# An antibody Fv against a pentapeptide repeat protein

An arginine near the end of the target reaches into the antibody's light chain, where it pairs with an aspartate and rests against a phenylalanine. The target is a pentapeptide repeat-containing protein from Enterobacterales, possibly a single domain of it.

Target sequence: FMLCDFSGADLTGTEFIGCQFYDRDSRQGGNFSRVILKDASFRSCDLSMADFRYASALGLEIRECRAQG

Starting Fv: VH: QVQLQQSGPRLVRPSQTLSLTCAISGDSSDYIVSSDSWIRQSPSRGLEWLGRTYSRLKWSNDYAVSVKSRITVNPDTSRNQFTLQLNSVTPEDTALYYCARLEYDLRAIKLRKSFYWGQGTLVTVSS VL: QSALTQPASVSGSPGQSITISCTGTSSNIGYHDFVNWYQQHPDKAPKVLLYEVDQRPSGVSSRFSGSKSGNTASLTISGLQAEDQADYHCSSSDISGLRVFGGGTKLTVL

In silico complex, binder last:
Amino acid sequence: FMLCDFSGADLTGTEFIGCQFYDRDSRQGGNFSRVILKDASFRSCDLSMADFRYASALGLEIRECRAQG
Amino acid sequence: QVQLQQSGPRLVRPSQTLSLTCAISGDSSDYIVSSDSWIRQSPSRGLEWLGRTYSRLKWSNDYAVSVKSRITVNPDTSRNQFTLQLNSVTPEDTALYYCARLEYDLRAIKLRKSFYWGQGTLVTVSS
Amino acid sequence: QSALTQPASVSGSPGQSITISCTGTSSNIGYHDFVNWYQQHPDKAPKVLLYEVDQRPSGVSSRFSGSKSGNTASLTISGLQAEDQADYHCSSSDISGLRVFGGGTKLTVL
């Protein structure tokens, strides 16, 4: 399994609350590359090492998330 | 490079509304996700977080319980600014007011937080 | 009264290490790892020194380090220098996502 690989997904309006996208064992963050995050939100999530390159982020909210790395 | 420039009156009468503006320069990317806050500082209470706006159209703001009934924080995206309105002020609202911005840059190789503060505005509430 | 408790003052000599504590509750420091530390020189705005307990923004010296155990976060300044003389504040998110501050600590470099 690829842990937390959302690459290319349509996540429009999705609310992520308290999600752990960082894997300490592999030291890999969530893969959100090329995702559609229109009107999505992350609240109290671990976004450490996350990859958001080429994501569409119109209306995206980030509330108190970890961003280490 | 983001810079925050504050403006607004420095003297407000009791019972009036305190209004401050924070102008943001250097922020020009759709790939920057931000939240904007007001913090005040007084000798008797130290630093006090007042509230935050997320500048997105559908999200509600967060306000400190102590001021929630009197405060509004509004984005003004057309002028790249955000404002503080604090209604029904008393002398206990005398403080040095700061605006601050937290940015997440989605284009960075890895998601990165950046923090910016305004220069501060001393507001005196007295008759 | 401040939601987080800091000592009112600490002092140290150049070259020494000092630690400043920030104690909250299970509803703030003990609930999340969203503790920030700020340095504030006289007549200046606070500057974020550490975030997420121990993360240094770009440009902050590695002499500043942070830790958390239970409801207490700590800022450690190693190799104390004269320019470290300032006020130091902590803050934390609480369970509701709001932010609360400590009362501040005045550091004197002897």
């Amino acid at each position: 399994f690829m842990l937390c690989d959302f690459s290319g997904a349509d996540l429009t309006g999705t609310e992520f609350i308290g999600c752990q996208f960082y894997d300490r064992d592999s030291r890999q963050g969530g893969n959100f590359s090329r995702v559609i995050l229109k009107d999505a939100s992350f609240r109290s999530c671990d976004l450490s090492m996350a990859d958001f390159r080429y994501a569409s982020a119109l209306g995206l909210e980030i509330r108190e998330c970890r961003a280490q790395g | 490079q983001v810079q925050l420039q504050q403006s607004g009156p420095r003297l407000v009468r009791p019972s009036q509304t305190l209004s401050l503006t924070c102008a943001i320069s250097g922020d020009s990317s759709d790939y920057i996700v931000s939240s904007d806050s007001w913090i005040r500082q007084s000798p008797s209470r130290g630093l006090e977080w007042l509230g935050r706006t997320y500048s997105r159209l559908k999200w509600s703001n967060d306000y400190a319980v102590s001021v929630k009934s009197r405060i509004t924080v509004n984005p003004d995206t057309s002028r790249n600014q955000f404002t503080l309105q604090l209604n029904s002020v008393t002398p206990e609202d005398t403080a040095l007011y700061y605006c601050a911005r937290l940015e997440y840059d989605l284009r960075a190789i890895k998601l990165r937080k950046s923090f910016y503060w305004g220069q501060g505005t001393l507001v005196t509430v007295s008759s | 009264q401040s939601a987080l408790t800091q000592p009112a003052s600490v002092s140290g000599s150049p070259g020494q290490s000092i630690t400043i504590s920030c104690t909250g509750t299970s509803s703030n420091i003990g609930y999340h790892d969203f503790v920030n530390w700020y340095q504030q020189h006289p007549d200046k705005a606070p500057k974020v020194l550490l975030y997420e307990v121990d993360q240094r923004p770009s440009g902050v010296s590695s002499r500043f380090s942070g830790s958390k155990s239970g409801n207490t976060a700590s800022l450690t300044i190693s190799g104390l220098q004269a320019e470290d003389q300032a006020d130091y504040h902590c803050s934390s998110s609480d369970i509701s996502g709001l932010r609360v501050f400590g009362g501040g600590t005045k550091l004197t470099v002897l």

All structures and outcomes here are model predictions, and none comes from an experiment. HC and LC mark the antibody's heavy and light chains, each numbered sequentially, and residues without a prefix belong to the target.

The arginine is R66. It follows a short strand, E61 to R63, which the heavy chain covers along with the loop around F52. Each round mutates the parent, meaning the best design so far, and only a variant that scores above the parent replaces it.

## The light chain beside E64 and Q68

What does LC D54S do in CDR-L2? It is predicted to be strongly deleterious. LC D54 only grazes Q68, yet with serine the complex cannot be modelled reliably. The lost negative charge may matter near R66, but so light a contact does not explain the size of the drop.

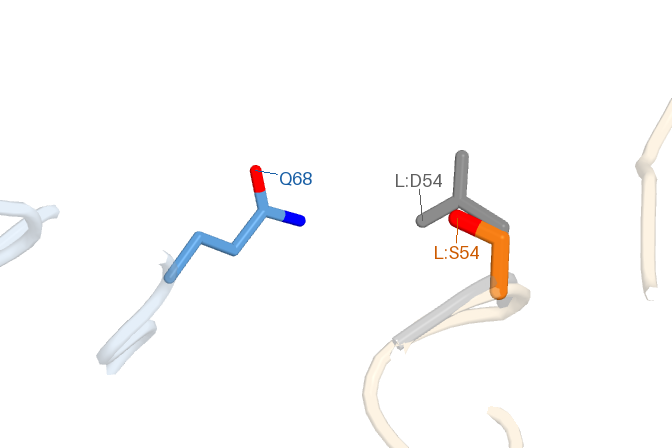
LC D54S is shown near Q68, with the old side chain gray, the new one orange and the target blue. Here and below, any dashes link polar atoms that lie close in one sampled model; the text counts only contacts that most of the models share.

How does LC S93T fare in CDR-L3? It scores below the parent. LC S93 hydrogen-bonds to E64, and the variant has no dependable pose. Threonine keeps the hydroxyl but adds a methyl group, which may crowd the site or turn the hydroxyl away from the carboxylate.

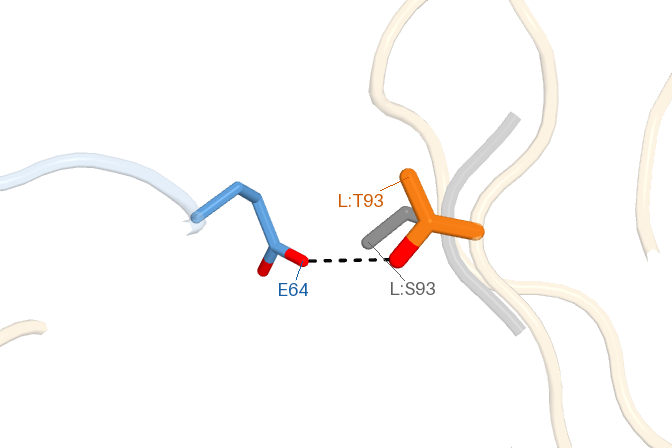
LC S93T appears beside target E64.

What about LC S93D at the same position? This is predicted to diminish binding sharply, and the antibody's placement becomes uncertain. A charged aspartate cannot donate serine's hydrogen bond to E64, and the neighboring carboxylates probably repel each other.

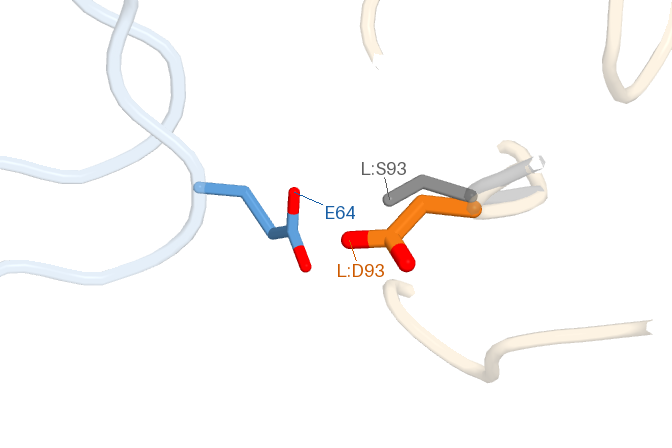
LC S93D is laid onto the parent's pose next to E64.

## The heavy-chain loops, from A50 to the strand

What follows from HC I109Y in CDR-H3? The variant scores far below the parent. Isoleucine makes only glancing contact with A50, and tyrosine leaves no trustworthy model of the complex. The larger ring may disturb the loop that carries HC K110 and HC L111 onto the target.

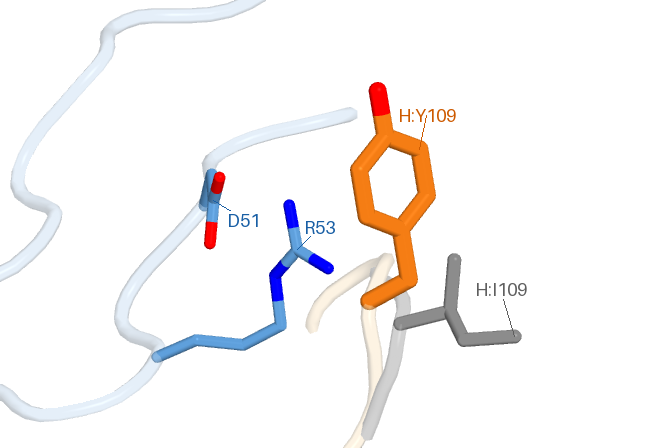
HC I109Y is drawn with target D51 and R53.

How do HC K58F in CDR-H2 and HC A108G in CDR-H3 perform together? The pair is predicted to be beneficial, and both are carried forward. HC position 58 has no lasting target contact with either side chain. HC A108 brushes R53, and the glycine brushes D51 as well.

The clearer changes lie elsewhere. HC I109 now rests against R53, and HC K110 and LC Q55 hydrogen-bond to the G69 backbone, although HC Y104 loses its contact with A67. Glycine may let CDR-H3 settle differently, but neither mutation is tested alone, so the credit stays with the pair.

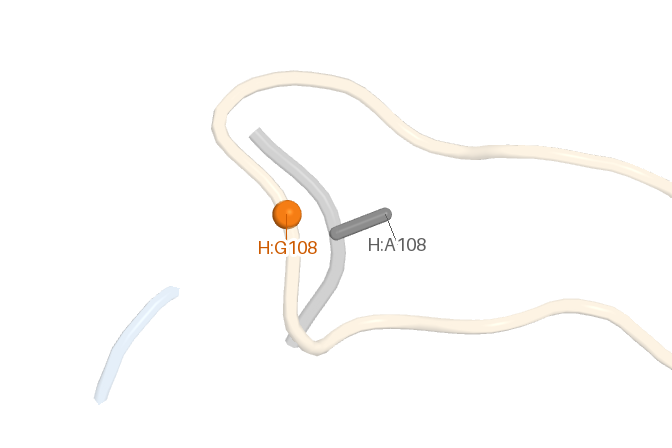
HC A108G is shown with no target residue near enough to draw.

What happens with HC Y54Q and HC L57I, both in CDR-H2? Together they are predicted to be neutral, so the parent stays. The tyrosine lies against R63, whereas glutamine only skims E61 and R63. The leucine's contact with E61 fades with isoleucine. These contacts may contribute little in this parent, or the mutations may offset each other.

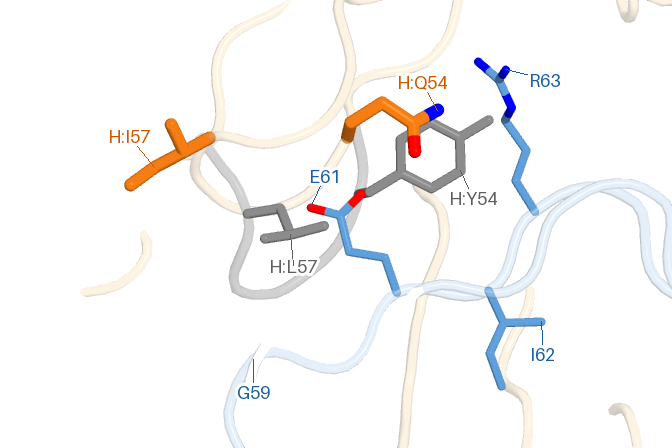
HC Y54Q and HC L57I appear with target G59, E61, I62 and R63.

## CDR-L3 at E64 and CDR-H1 at A55

How does LC S93D fare in the current parent? It is again predicted to be strongly deleterious. The serine's hydrogen bond to E64 gives way to a complex that cannot be placed reliably. The same result in both backgrounds supports the inference that an acid is unwelcome beside E64.

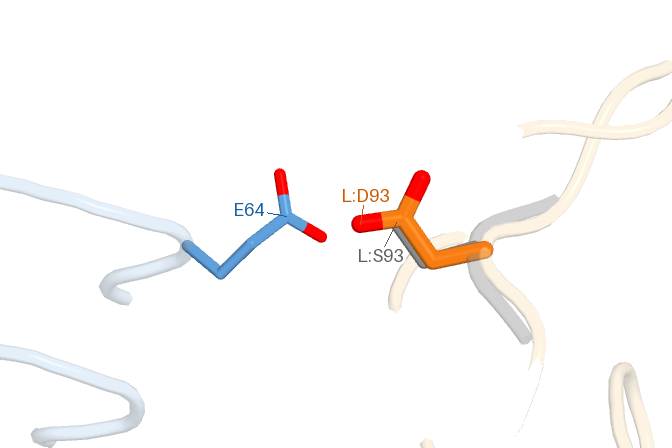
LC S93D is overlaid on the current parent's pose beside E64.

What is the effect of HC Y31N in CDR-H1? It is predicted to boost binding greatly, and the variant becomes the parent. HC Y31 leans on the target's Y54, while asparagine hydrogen-bonds to the backbone of A55. A short amide seems well matched to this loop, where it can reach exposed backbone with little bulk or flexibility.

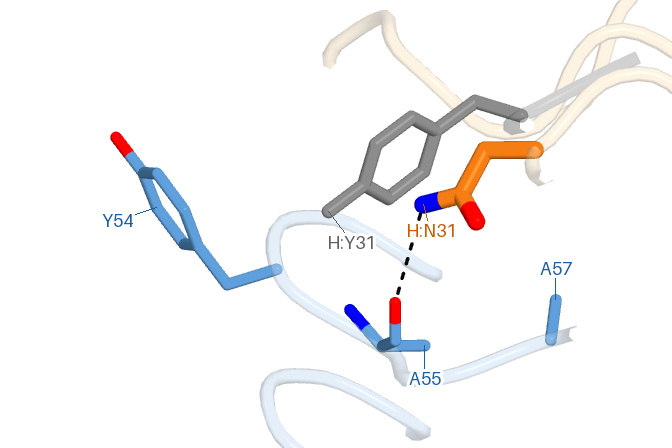
HC Y31N is shown with target Y54, A55 and A57.

Where does HC N31R then rank? It scores below the parent, so asparagine stays. Arginine keeps a hydrogen bond to the A55 backbone, adds one to the F52 backbone and lies against target Y54. HC R56 also gains a bond to the A40 backbone. The added contacts do not explain the decline, which may reflect the cost of ordering a long, charged side chain and stripping away its water.

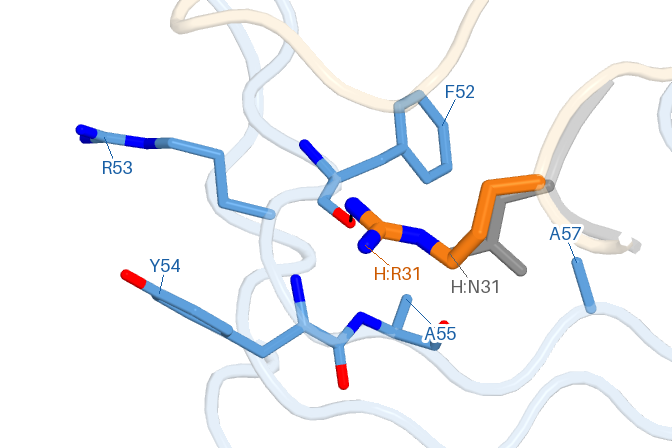
HC N31R is drawn among target F52, R53, Y54, A55 and A57.

## Around the strand, from F52 to R66

What comes of combining HC W59K in CDR-H2 with HC L106I in CDR-H3? The combination scores far below the parent and yields no reliable pose. HC W59 has no persistent target contact in this parent, while HC L106 sits against F52. Isoleucine branches closer to the backbone and may fit that ring poorly, or losing tryptophan may unsettle CDR-H2. This round cannot separate the two.

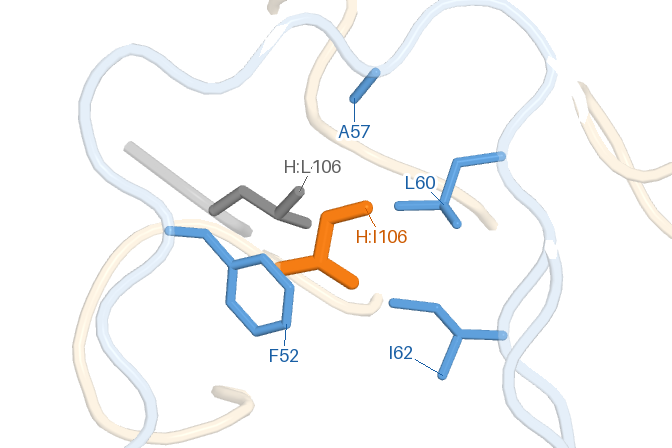
HC L106I is laid onto the parent's pose with F52, A57, L60 and I62.

How does the design respond to HC S60E in CDR-H2 plus LC E52D in CDR-L2? Predicted binding diminishes steeply. HC S60 hydrogen-bonds through its backbone to R63, but glutamate there holds no stable contact. LC E52 lies along R66 and bonds to the A67 backbone, whereas aspartate only grazes C65, R66 and A67. Aspartate keeps the charge but probably lacks the reach, though either mutation could be responsible for the loss.

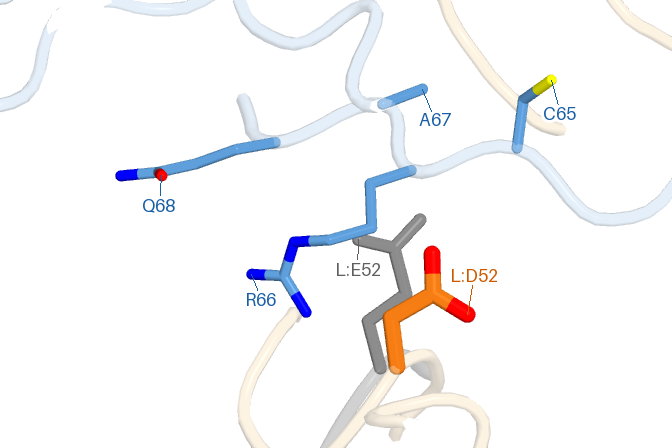
LC E52D appears with target C65, R66, A67 and Q68.

What does HC V33H do in CDR-H1? It is predicted to be highly deleterious. Valine nestles against L60, E61 and I62. Histidine instead hydrogen-bonds to the L60 backbone, and the pose shifts. The larger, more polar ring apparently cannot reproduce valine's close fit against the strand.

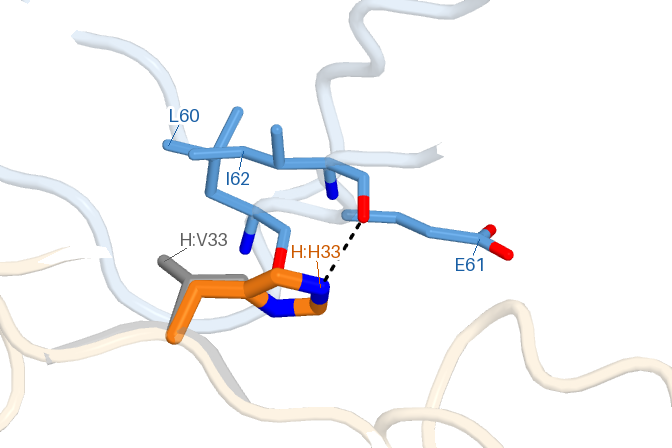
HC V33H is shown against target L60, E61 and I62.

And what of HC S55Y in CDR-H2? It scores about level with the parent and is not kept. Serine has no regular partner on the target, while tyrosine reaches G59. HC R56 gains a salt bridge to E15 and a hydrogen bond to the D39 backbone, but HC R52 comes close to the similarly charged R63. That repulsion may cancel the gains.

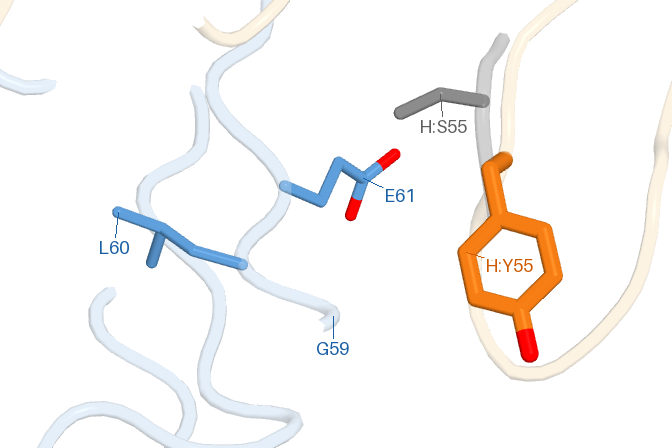
HC S55Y is drawn with target G59, L60 and E61.

How does HC V33S compare with the parent? It scores far below it. Valine's packing across L60, E61 and I62 is replaced by an uncertain pose. Since both small serine and large histidine do badly, the position seems to need nonpolar surface as well as a suitable size.

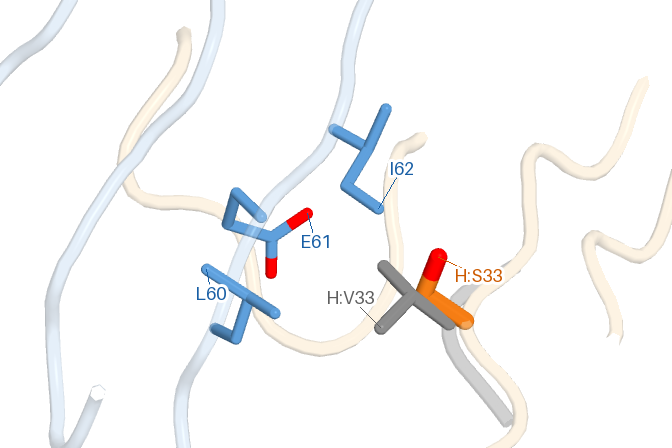
HC V33S is overlaid on the parent's pose at L60, E61 and I62.

## The target backbone at G59 and C65

What results from HC R56G in CDR-H2? It is predicted to be beneficial and is carried forward. Arginine forms a salt bridge with D39, lies against G59 and hydrogen-bonds to its backbone. Glycine merely skims G59, L60 and E61, but other residues gain. HC L57 now rests on D39 and makes a backbone-to-backbone hydrogen bond with G59, and HC N31 adds a bond to the A57 backbone. Removing the side chain plausibly lets the loop lie closer to the target, outweighing the lost salt bridge.

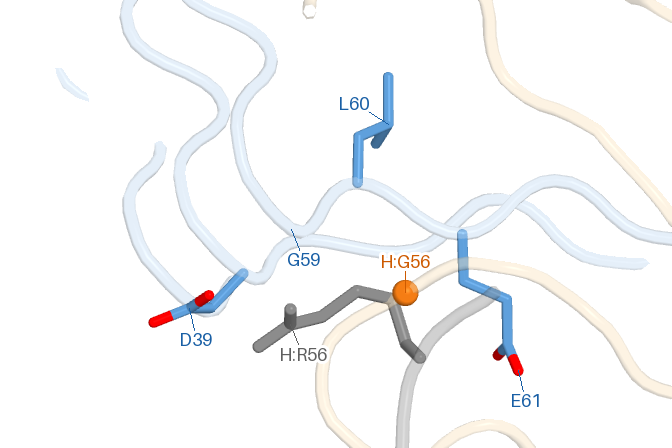
HC R56G appears with target D39, G59, L60 and E61.

What does HC Y104L change in CDR-H3? It is predicted to diminish binding severely. Tyrosine fits against I62 and C65 and hydrogen-bonds to the C65 backbone, while the leucine variant cannot be positioned with confidence. Leucine has neither the ring nor the hydroxyl, which suggests that hydrophobicity alone is insufficient here.

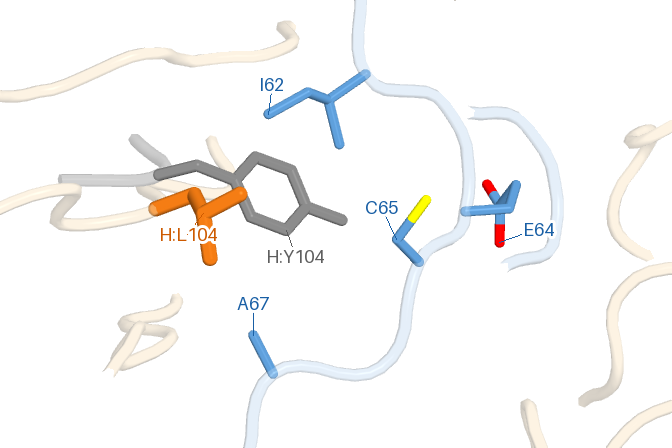
HC Y104L is shown among target I62, E64, C65 and A67.

How does HC G56K fare in CDR-H2? It scores below the parent, and glycine stays. Lysine makes firmer contact with G59 than glycine does, but the hydrogen bonds from HC L57 to G59 and from HC N31 to A57 disappear. Arginine lacks those same bonds, so a long, basic side chain here probably hinders the close approach of its neighbors.

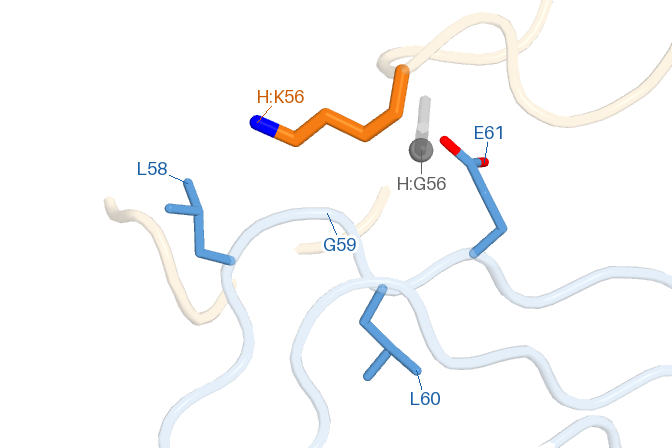
HC G56K is drawn with target L58, G59, L60 and E61.

## The whole interface

The best design overall carries HC Y31N, HC R56G, HC K58F and HC A108G, with the light chain unchanged. It scores far above the start, and its interface is predicted with confidence.

Its sequence: VH: QVQLQQSGPRLVRPSQTLSLTCAISGDSSDNIVSSDSWIRQSPSRGLEWLGRTYSGLFWSNDYAVSVKSRITVNPDTSRNQFTLQLNSVTPEDTALYYCARLEYDLRGIKLRKSFYWGQGTLVTVSS VL: QSALTQPASVSGSPGQSITISCTGTSSNIGYHDFVNWYQQHPDKAPKVLLYEVDQRPSGVSSRFSGSKSGNTASLTISGLQAEDQADYHCSSSDISGLRVFGGGTKLTVL

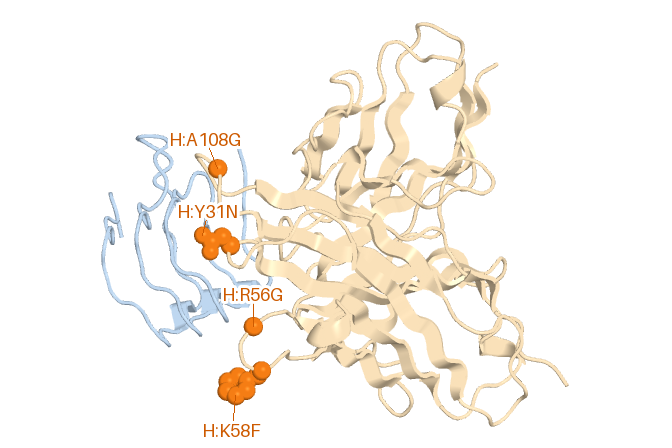
The whole complex shows the target in pale blue, the binder in pale orange and the side chains that differ from the start as orange spheres.

The predictions favor a binder that combines fitted nonpolar side chains with hydrogen bonds to the target's backbone. At the strand, they favor compact, hydrophobic HC V33 against L60 to I62, and aromatic HC Y104 spanning I62 and C65. In the preceding loop, they favor the short amide of HC N31 at A55 and A57, and glycine at HC position 56, which appears to let HC L57 pair with G59. HC F58 and HC G108 are supported only as a pair.

On the light chain, the preference is for the small hydroxyl of LC S93 at E64 and for keeping LC D54. The modelled interface also has acidic LC D33 and LC E52 with aromatic LC F34 around R66, and HC L106 and HC L111 against F52, though none of these is mutated alone.

The predictions disfavor an acid or an added methyl at LC position 93, polar replacements for HC V33, leucine in place of HC Y104, tyrosine at HC position 109, and long, basic side chains at HC positions 31 and 56. An extra contact is not enough to earn their favor: a smaller side chain can score higher when it suits the target's backbone or leaves its neighbors room to reach it.